The target is a DUF3489 domain-containing protein from Phyllobacteriaceae.

Target sequence: MQKSTKANVILKKLRMTRGATVAQMMEATDWQSHSVRGFLSAVVRKKLDLNLVSEVGRDGQRRYRILDEDAGGAS

Starting nanobody, numbered sequentially like the target: QVQLVESGGGLVQAGGSLRLSCAASGYIFSIYTIGWYRQAPGKERELVAGINWRSGRTYYADSVKGRFTISRDNAKNTVYLQMNSLKPEDTAVYYCAALELDDVDRKYWGQGTQVTVSS

Folding the sequences together gives this model.
Amino acid sequence: MQKSTKANVILKKLRMTRGATVAQMMEATDWQSHSVRGFLSAVVRKKLDLNLVSEVGRDGQRRYRILDEDAGGAS
Amino acid sequence: QVQLVESGGGLVQAGGSLRLSCAASGYIFSIYTIGWYRQAPGKERELVAGINWRSGRTYYADSVKGRFTISRDNAKNTVYLQMNSLKPEDTAVYYCAALELDDVDRKYWGQGTQVTVSS
Repeated sequence: MQKSTKANVILKKLRMTRGATVAQMMEATDWQSHSVRGFLSAVVRKKLDLNLVSEVGRDGQRRYRILDEDAGGAS
Repeated sequence: QVQLVESGGGLVQAGGSLRLSCAASGYIFSIYTIGWYRQAPGKERELVAGINWRSGRTYYADSVKGRFTISRDNAKNTVYLQMNSLKPEDTAVYYCAALELDDVDRKYWGQGTQVTVSS
């Protein structure tokens, strides 16, 4: 429960419109930066095959978010 | 080392259509997703549509849902953005970008193609 709860916390933040920074994900999970980045690549992108993107905002901080399913139809 | 070449931009009247192409070459096995971004003068670059390279799952910004369709031709390693019902506010430089599978911070960018929608 606890480790899957922390993963679910990150996934929930990533599905929000504004997404999350690495620092926000670290704070929410008590994980170090490398653990957050490893989860993003190994779990979110590779294992779960979710559409994870990122952008650097005006404040210089990179925000990551999962893009929702296609509007064009098939699921 | 992925190279992206965009094409298909141009001038079109409001209500019209354009199809953008993004041809990928090089080590394409490292591609995770391909996305179309746009940047109007004085505005931040925004993600418009994206497609997962392997699964084909897609994403659209709310401002273009129902009007734009992203697709992929696996045989040509090319991603298309079909833009219908174009509006003047769609005027921007459109960029194709590829996200790398292993490095969550790495992106490869195309050169950009201008889309201008006149009223």

Nothing here is measured in a lab: all structures and effects on binding are computed predictions.

## Position 52 in CDR2

The first variant changes the nanobody's asparagine 52 to arginine. The starting design has no reliable pose, so Asn52 has no known partners. Does this help binding, hinder it, or neither?

Result: a predicted help, and the variant becomes the parent sequence. Arg52 forms salt bridges with the target's Asp49 and Glu69, hydrogen bonds to the Asp49 backbone and rests against Leu50 and Asn51. A long, positive side chain probably suits these acidic loops.

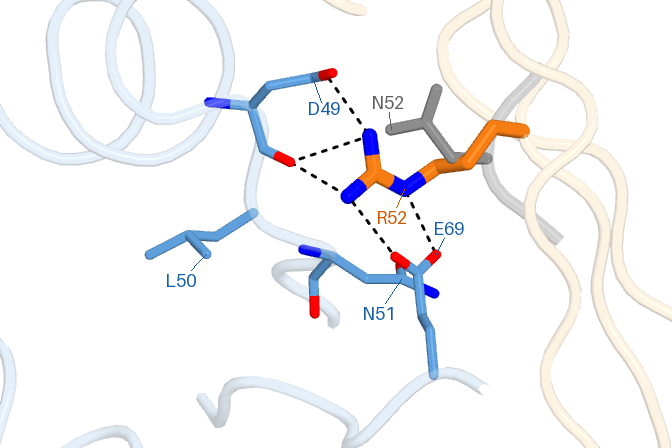
Asparagine 52 to arginine beside target Asp49, Leu50, Asn51 and Glu69, with the old side chain gray, the new one orange and the target blue. Only one of the repeated predictions is pictured each time, with dashes for its possible hydrogen bonds; the text goes by what most predictions agree on, which may be fewer bonds.

## Positions 32, 52, 102 and 105

This variant combines tyrosine 32 to glutamine, arginine 52 to phenylalanine, aspartate 102 to glutamate and aspartate 105 to glutamine. Besides Arg52's contacts, Tyr32 meets the target's Arg45, Leu50 and Asn51, Asp102 pairs with its Lys46, and Asp105 engages its Arg37, Arg62 and Tyr64. Is binding expected to hold, rise or fall?

Result: likely to fall steeply, with no dependable pose. Removing the charges at 52 and 105 may contribute, but no replacement can be singled out.

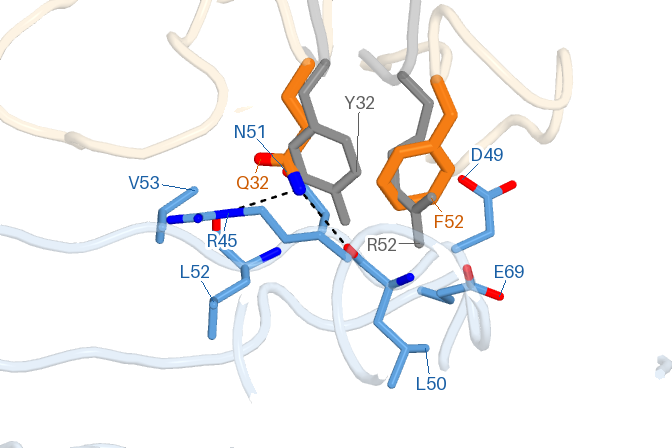
Arginine 52 to phenylalanine and tyrosine 32 to glutamine, near target Arg45, Asp49, Asn51 and Glu69.

## Position 106 in CDR3

The nanobody's Arg106 has no lasting contact with the target. Is arginine 106 to lysine a neutral change?

Result: yes, it is predicted to be neutral, and the parent sequence stays. Lys106 also makes no stable contact, though the nanobody's Val104 now touches target Leu52. Exchanging positive side chains off the interface probably matters little.

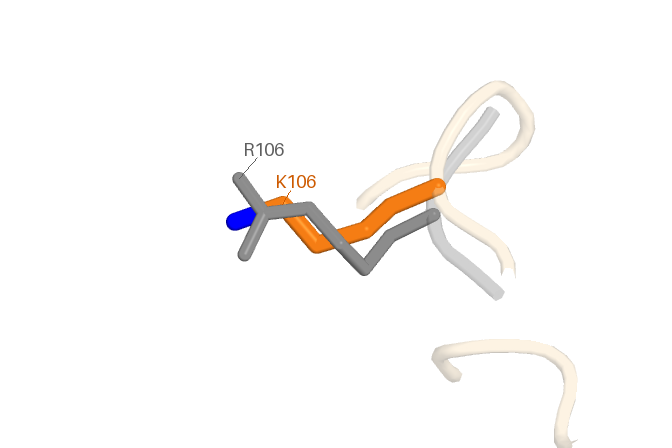
Arginine 106 to lysine, with no target residue near enough to draw.

## Positions 57, 58, 59 and 105

Here the replacements are arginine 57 to tyrosine, threonine 58 to tyrosine, tyrosine 59 to threonine and aspartate 105 to serine. The first three, in CDR2, contact the target's Glu69, Asp70 backbone and Leu67 respectively, while Asp105 bridges its Arg37 and Arg62. How should binding compare with the parent sequence?

Result: likely much impaired, and the model finds no convincing pose. Two parts of the interface change at once, so either or both could be responsible.

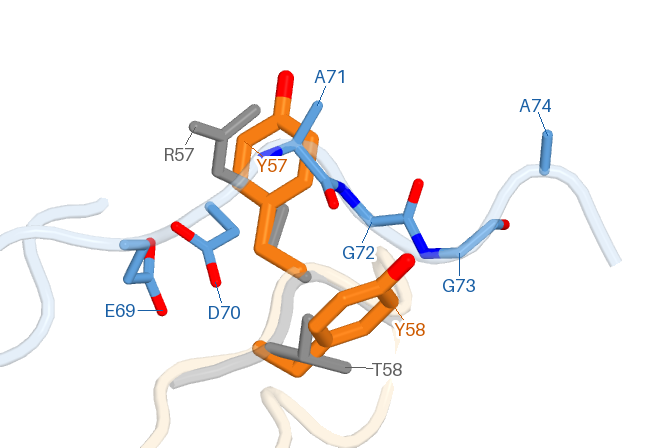
Arginine 57 to tyrosine and threonine 58 to tyrosine, overlaid on the parent pose near target Glu69 through Ala74.

## Tryptophan at 104

Val104, in CDR3, nestles against the target's Tyr64 and its helical residues Leu40, Ser41 and Arg45. What is the verdict on valine 104 to tryptophan: help, hindrance or neither?

Result: a major predicted hindrance, leaving no reliable pose. The site appears to fit valine closely, and a double ring is probably too bulky.

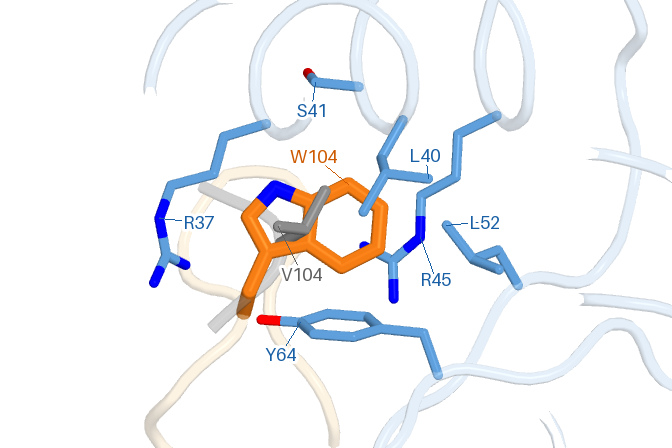
Valine 104 to tryptophan among target Arg37, Leu40, Ser41, Arg45, Leu52 and Tyr64.

## Position 99 in CDR3

The nanobody's Leu99 lies against Val53 on a target strand. Should leucine 99 to tyrosine keep, gain or lose binding?

Result: likely to lose binding, and the pose becomes uncertain. Tyrosine's larger, hydroxyl-tipped ring may suit this nonpolar contact less well than leucine does.

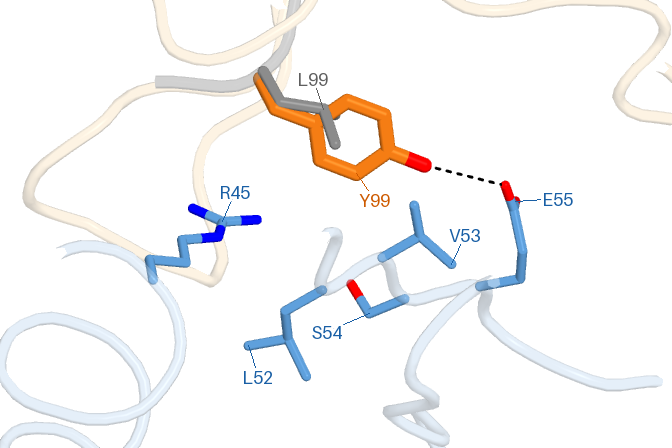
Leucine 99 to tyrosine near target Arg45 and Leu52 through Glu55.

## Position 107 in CDR3

The nanobody's Lys107 forms a salt bridge with target Glu55 and a hydrogen bond to the Ser54 backbone. Is lysine 107 to glutamine neutral for binding?

Result: no, it is predicted to be beneficial, and this becomes the parent sequence. Gln107 hydrogen bonds to target Arg62, which may prefer an uncharged amide to a positive neighbour. The nanobody's Tyr32, Leu47 and Leu101 also gain contacts, while its Tyr37 and Arg52 each lose one, so the benefit may be distributed.

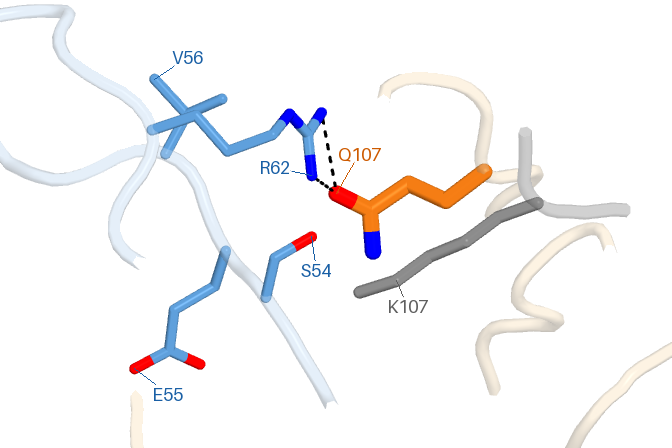
Lysine 107 to glutamine beside target Ser54, Glu55, Val56 and Arg62.

## Positions 52, 99, 100 and 107

This variant carries arginine 52 to asparagine, leucine 99 to phenylalanine, glutamate 100 to aspartate and glutamine 107 to lysine. In that order, the old residues contact the target's acidic loops, Val53, Arg45 and Arg62. What outcome is expected relative to the parent sequence?

Result: binding is likely impaired. Asn52 hydrogen bonds to target Asp49, but both salt bridges from this position are gone, and Lys107 returns to Ser54 and Glu55. Phe99 and Asp100 keep their predecessors' contacts. Undoing two earlier gains is a plausible cause, though neither is isolated here.

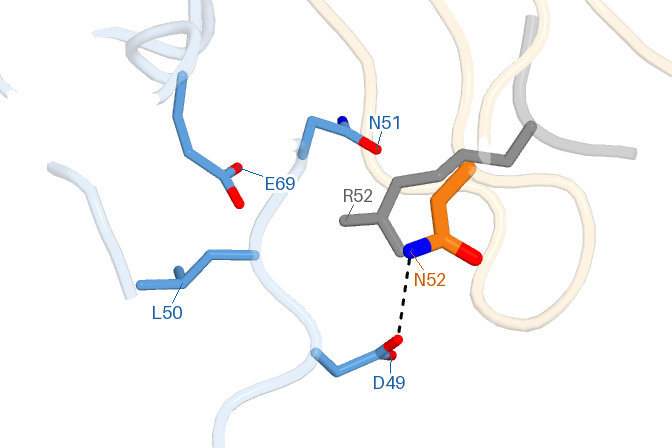
Arginine 52 to asparagine beside target Asp49, Leu50, Asn51 and Glu69.

## Position 28 in CDR1

The nanobody's Ile28 makes no consistent contact with the target. Does isoleucine 28 to threonine help, hinder or do neither?

Result: neither, according to the prediction, so it is not kept. Thr28 also stays clear of the target, which probably makes its added polarity irrelevant.

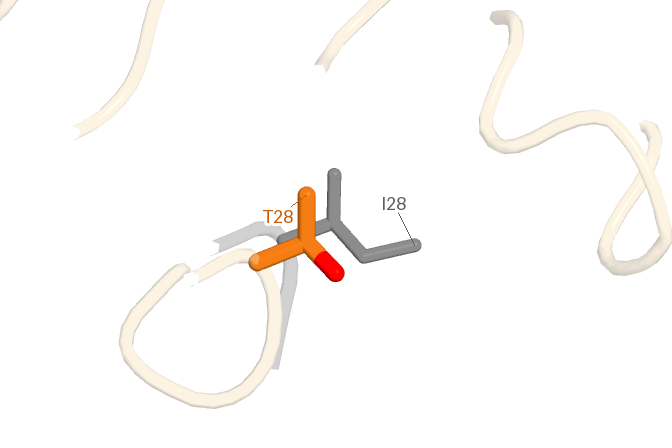
Isoleucine 28 to threonine, with no target residue in drawing range.

## Serine at 104

In the current parent sequence, Val104 touches the target's Arg37, Leu40, Ser41, Arg45 and Tyr64. Is valine 104 to serine expected to keep, gain or lose binding?

Result: likely to lose a great deal, with no trustworthy pose. Small, polar serine presumably cannot supply the nonpolar surface that valine buries.

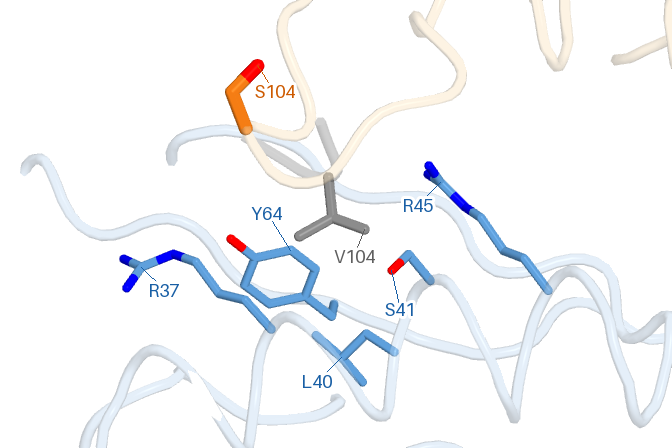
Valine 104 to serine, overlaid on the parent pose among target Arg37, Leu40, Ser41, Arg45 and Tyr64.

## Position 32 in CDR1

The nanobody's Tyr32 leans on target Arg45 and hydrogen bonds to the backbone of target Leu50 and Leu52. Is tyrosine 32 to valine a neutral replacement?

Result: no, it is predicted to be detrimental. Val32 still touches Arg45 but makes neither hydrogen bond, suggesting that tyrosine's reach and hydroxyl both matter.

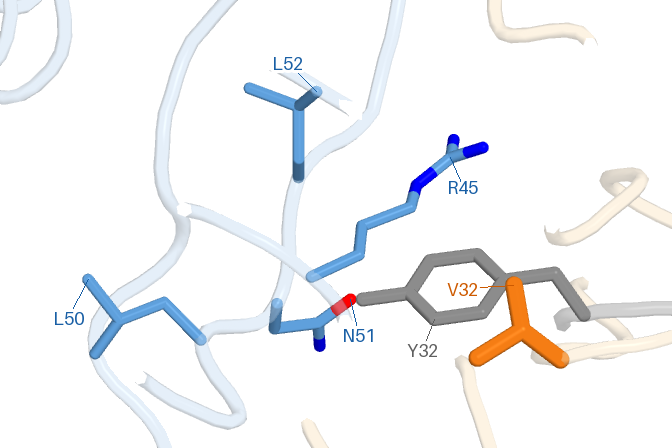
Tyrosine 32 to valine beside target Arg45, Leu50, Asn51 and Leu52.

## Positions 32, 55, 59 and 104

Next come tyrosine 32 to leucine, serine 55 to aspartate, tyrosine 59 to phenylalanine and valine 104 to alanine. Tyr32 and Val104 both meet target Arg45 and nearby residues, Tyr59 rests on target Leu67, and Ser55 has no regular partner. How is binding expected to compare with the parent sequence?

Result: likely severely impaired, without a credible pose. Earlier single replacements make positions 32 and 104 suspects, but this variant cannot apportion the loss.

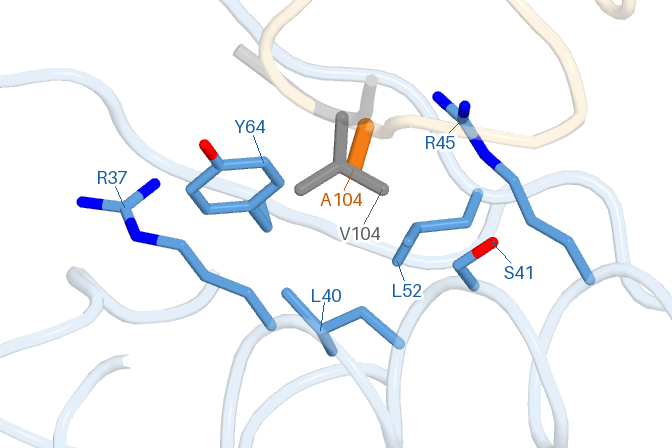
Valine 104 to alanine among target Arg37, Leu40, Ser41, Arg45, Leu52 and Tyr64.

## Glutamine at 104

Val104 sits between the target's helix and its Tyr64. Is valine 104 to glutamine a help, a hindrance or neither?

Result: a large predicted hindrance, and no pose can be trusted. With larger, smaller and polar side chains all faring poorly, the site seems to need both valine's compact shape and its hydrophobicity.

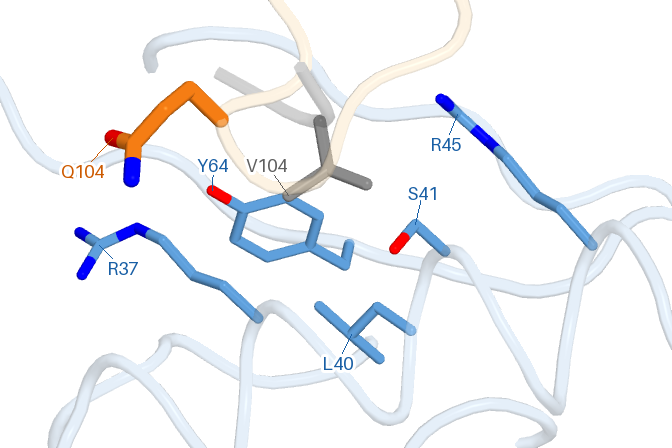
Valine 104 to glutamine, overlaid on the parent pose among target Arg37, Leu40, Ser41, Arg45 and Tyr64.

## Position 56 in CDR2

The nanobody's Gly56 only grazes Ser75 at the target's C-terminus. Should glycine 56 to tyrosine keep, gain or lose binding?

Result: likely to keep it, and the parent sequence is unchanged. Tyr56 just brushes target Gly73, and the nanobody's Val104 adds a backbone hydrogen bond with target Ser54. The tail probably offers a ring little to grip.

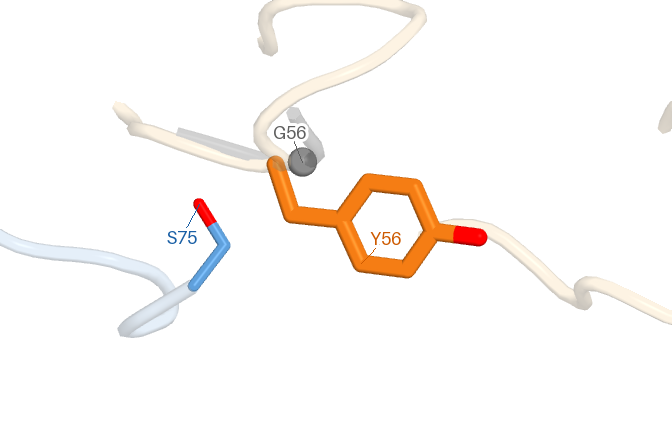
Glycine 56 to tyrosine near target Ser75.

## Alanine at 52

The nanobody's Arg52 pairs with target Asp49 and Glu69 and touches Asn51. Is arginine 52 to alanine neutral?

Result: no, it is predicted to be strongly detrimental. Ala52 holds no stable contact, and the nanobody's Leu47 and Leu101 lose interactions with target Leu67 and Arg45. This single replacement supports the inference that arginine's charge and reach anchor the interface.

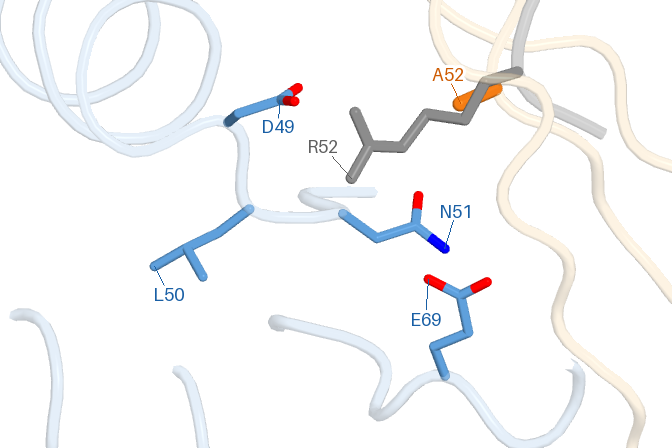
Arginine 52 to alanine beside target Asp49, Leu50, Asn51 and Glu69.

## Position 102 in CDR3

The nanobody's Asp102 forms a salt bridge with target Lys46. What is expected of aspartate 102 to tyrosine, relative to the parent sequence?

Result: binding is likely comparable, and the replacement is not carried forward. Tyr102 finds no lasting partner, and the nanobody's Arg57 and Leu101 also shed contacts. The Lys46 salt bridge appears dispensable, perhaps because water competes for it.

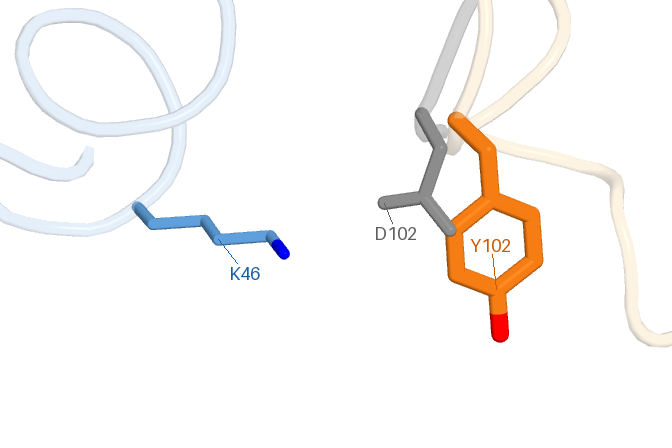
Aspartate 102 to tyrosine near target Lys46.

## Position 101 in CDR3

The nanobody's Leu101 lies against target Lys46 and makes a backbone hydrogen bond to Arg45. Does leucine 101 to serine help, hinder or do neither?

Result: neither, by prediction, so the parent sequence stands. Ser101 only skims Arg45, while the nanobody's Gln107 gains a hydrogen bond to the target's Ser54 backbone. Leucine's bulk seems unnecessary here.

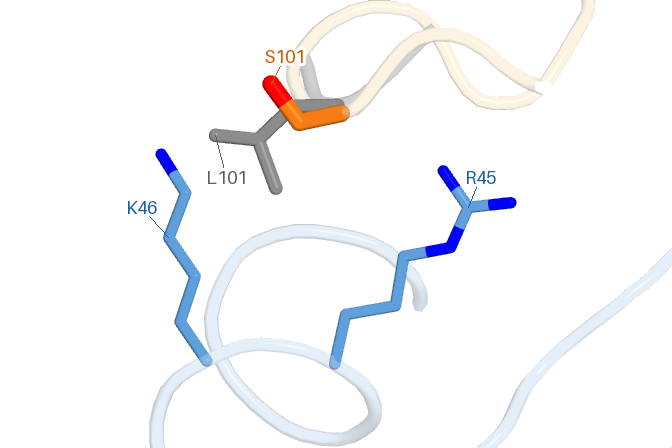
Leucine 101 to serine beside target Arg45 and Lys46.

## Positions 33, 100, 101 and 102

This variant joins threonine 33 to serine, glutamate 100 to aspartate, leucine 101 to alanine and aspartate 102 to asparagine. Thr33 has no regular partner, while the other three contact target Arg45 or Lys46. Is it expected to keep, gain or lose binding?

Result: likely to gain binding, and all four replacements are kept. Asp100 retains the backbone hydrogen bond to Arg45, Ala101 hardly reaches it, and Ser33 and Asn102 have no stable contacts. Elsewhere, the nanobody's Gln107 gains a bond to the target's Ser54 backbone, and its Arg57 loses a salt bridge to target Asp49. These contacts do not clearly explain the gain, and no one replacement can be credited.

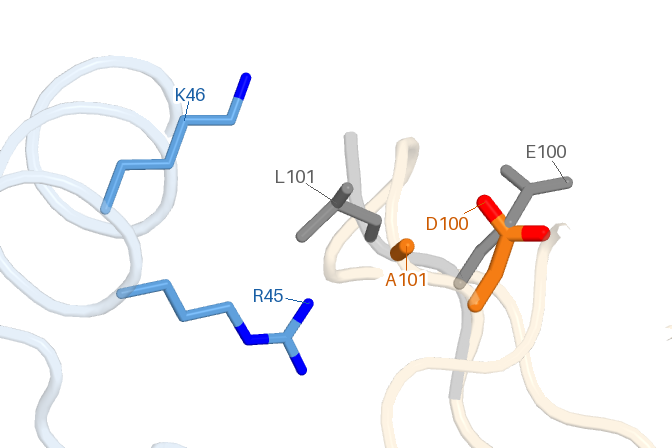
Leucine 101 to alanine and glutamate 100 to aspartate beside target Arg45 and Lys46.

## What the predictions favor

The best design carries Ser33, Arg52, Asp100, Ala101, Asn102 and Gln107. It is predicted to bind far better than the start, with moderate confidence in its interface.

Its sequence: QVQLVESGGGLVQAGGSLRLSCAASGYIFSIYSIGWYRQAPGKERELVAGIRWRSGRTYYADSVKGRFTISRDNAKNTVYLQMNSLKPEDTAVYYCAALDANDVDRQYWGQGTQVTVSS

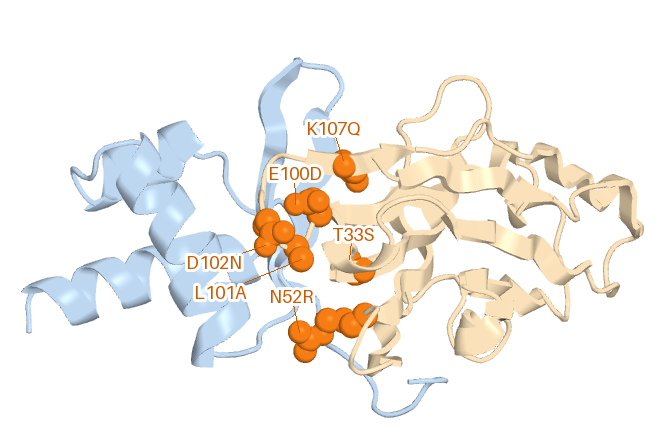
The whole final complex, with the target pale blue, the nanobody pale orange and the side chains that differ from the start as orange spheres.

The predictions favor two anchors above all: arginine at nanobody position 52, pairing with target Asp49 and Glu69, and valine at 104, fitted between the target's helix and Tyr64. Around them, they favor tyrosine at 32 for the target's Arg45 and nearby backbone, leucine over tyrosine at 99 against its Val53, and glutamine over lysine at 107 beside its Arg62.

The nanobody's Asp105 meets target Arg37, Arg62 and Tyr64, and its residues 57 to 59 meet target Leu67, Glu69 and Asp70. These look worth preserving, though they are only ever replaced in combination. The framework adds contacts from Tyr37, Glu44 and Leu47 to target Glu55, Arg58 and Leu67, none of them tested by replacement.

Nanobody positions 28, 56, 101, 102 and 106 appear tolerant. What the predictions advise against is removing the positive charge at 52, changing the size or polarity of Val104, and giving up the hydrogen-bonding ring at 32.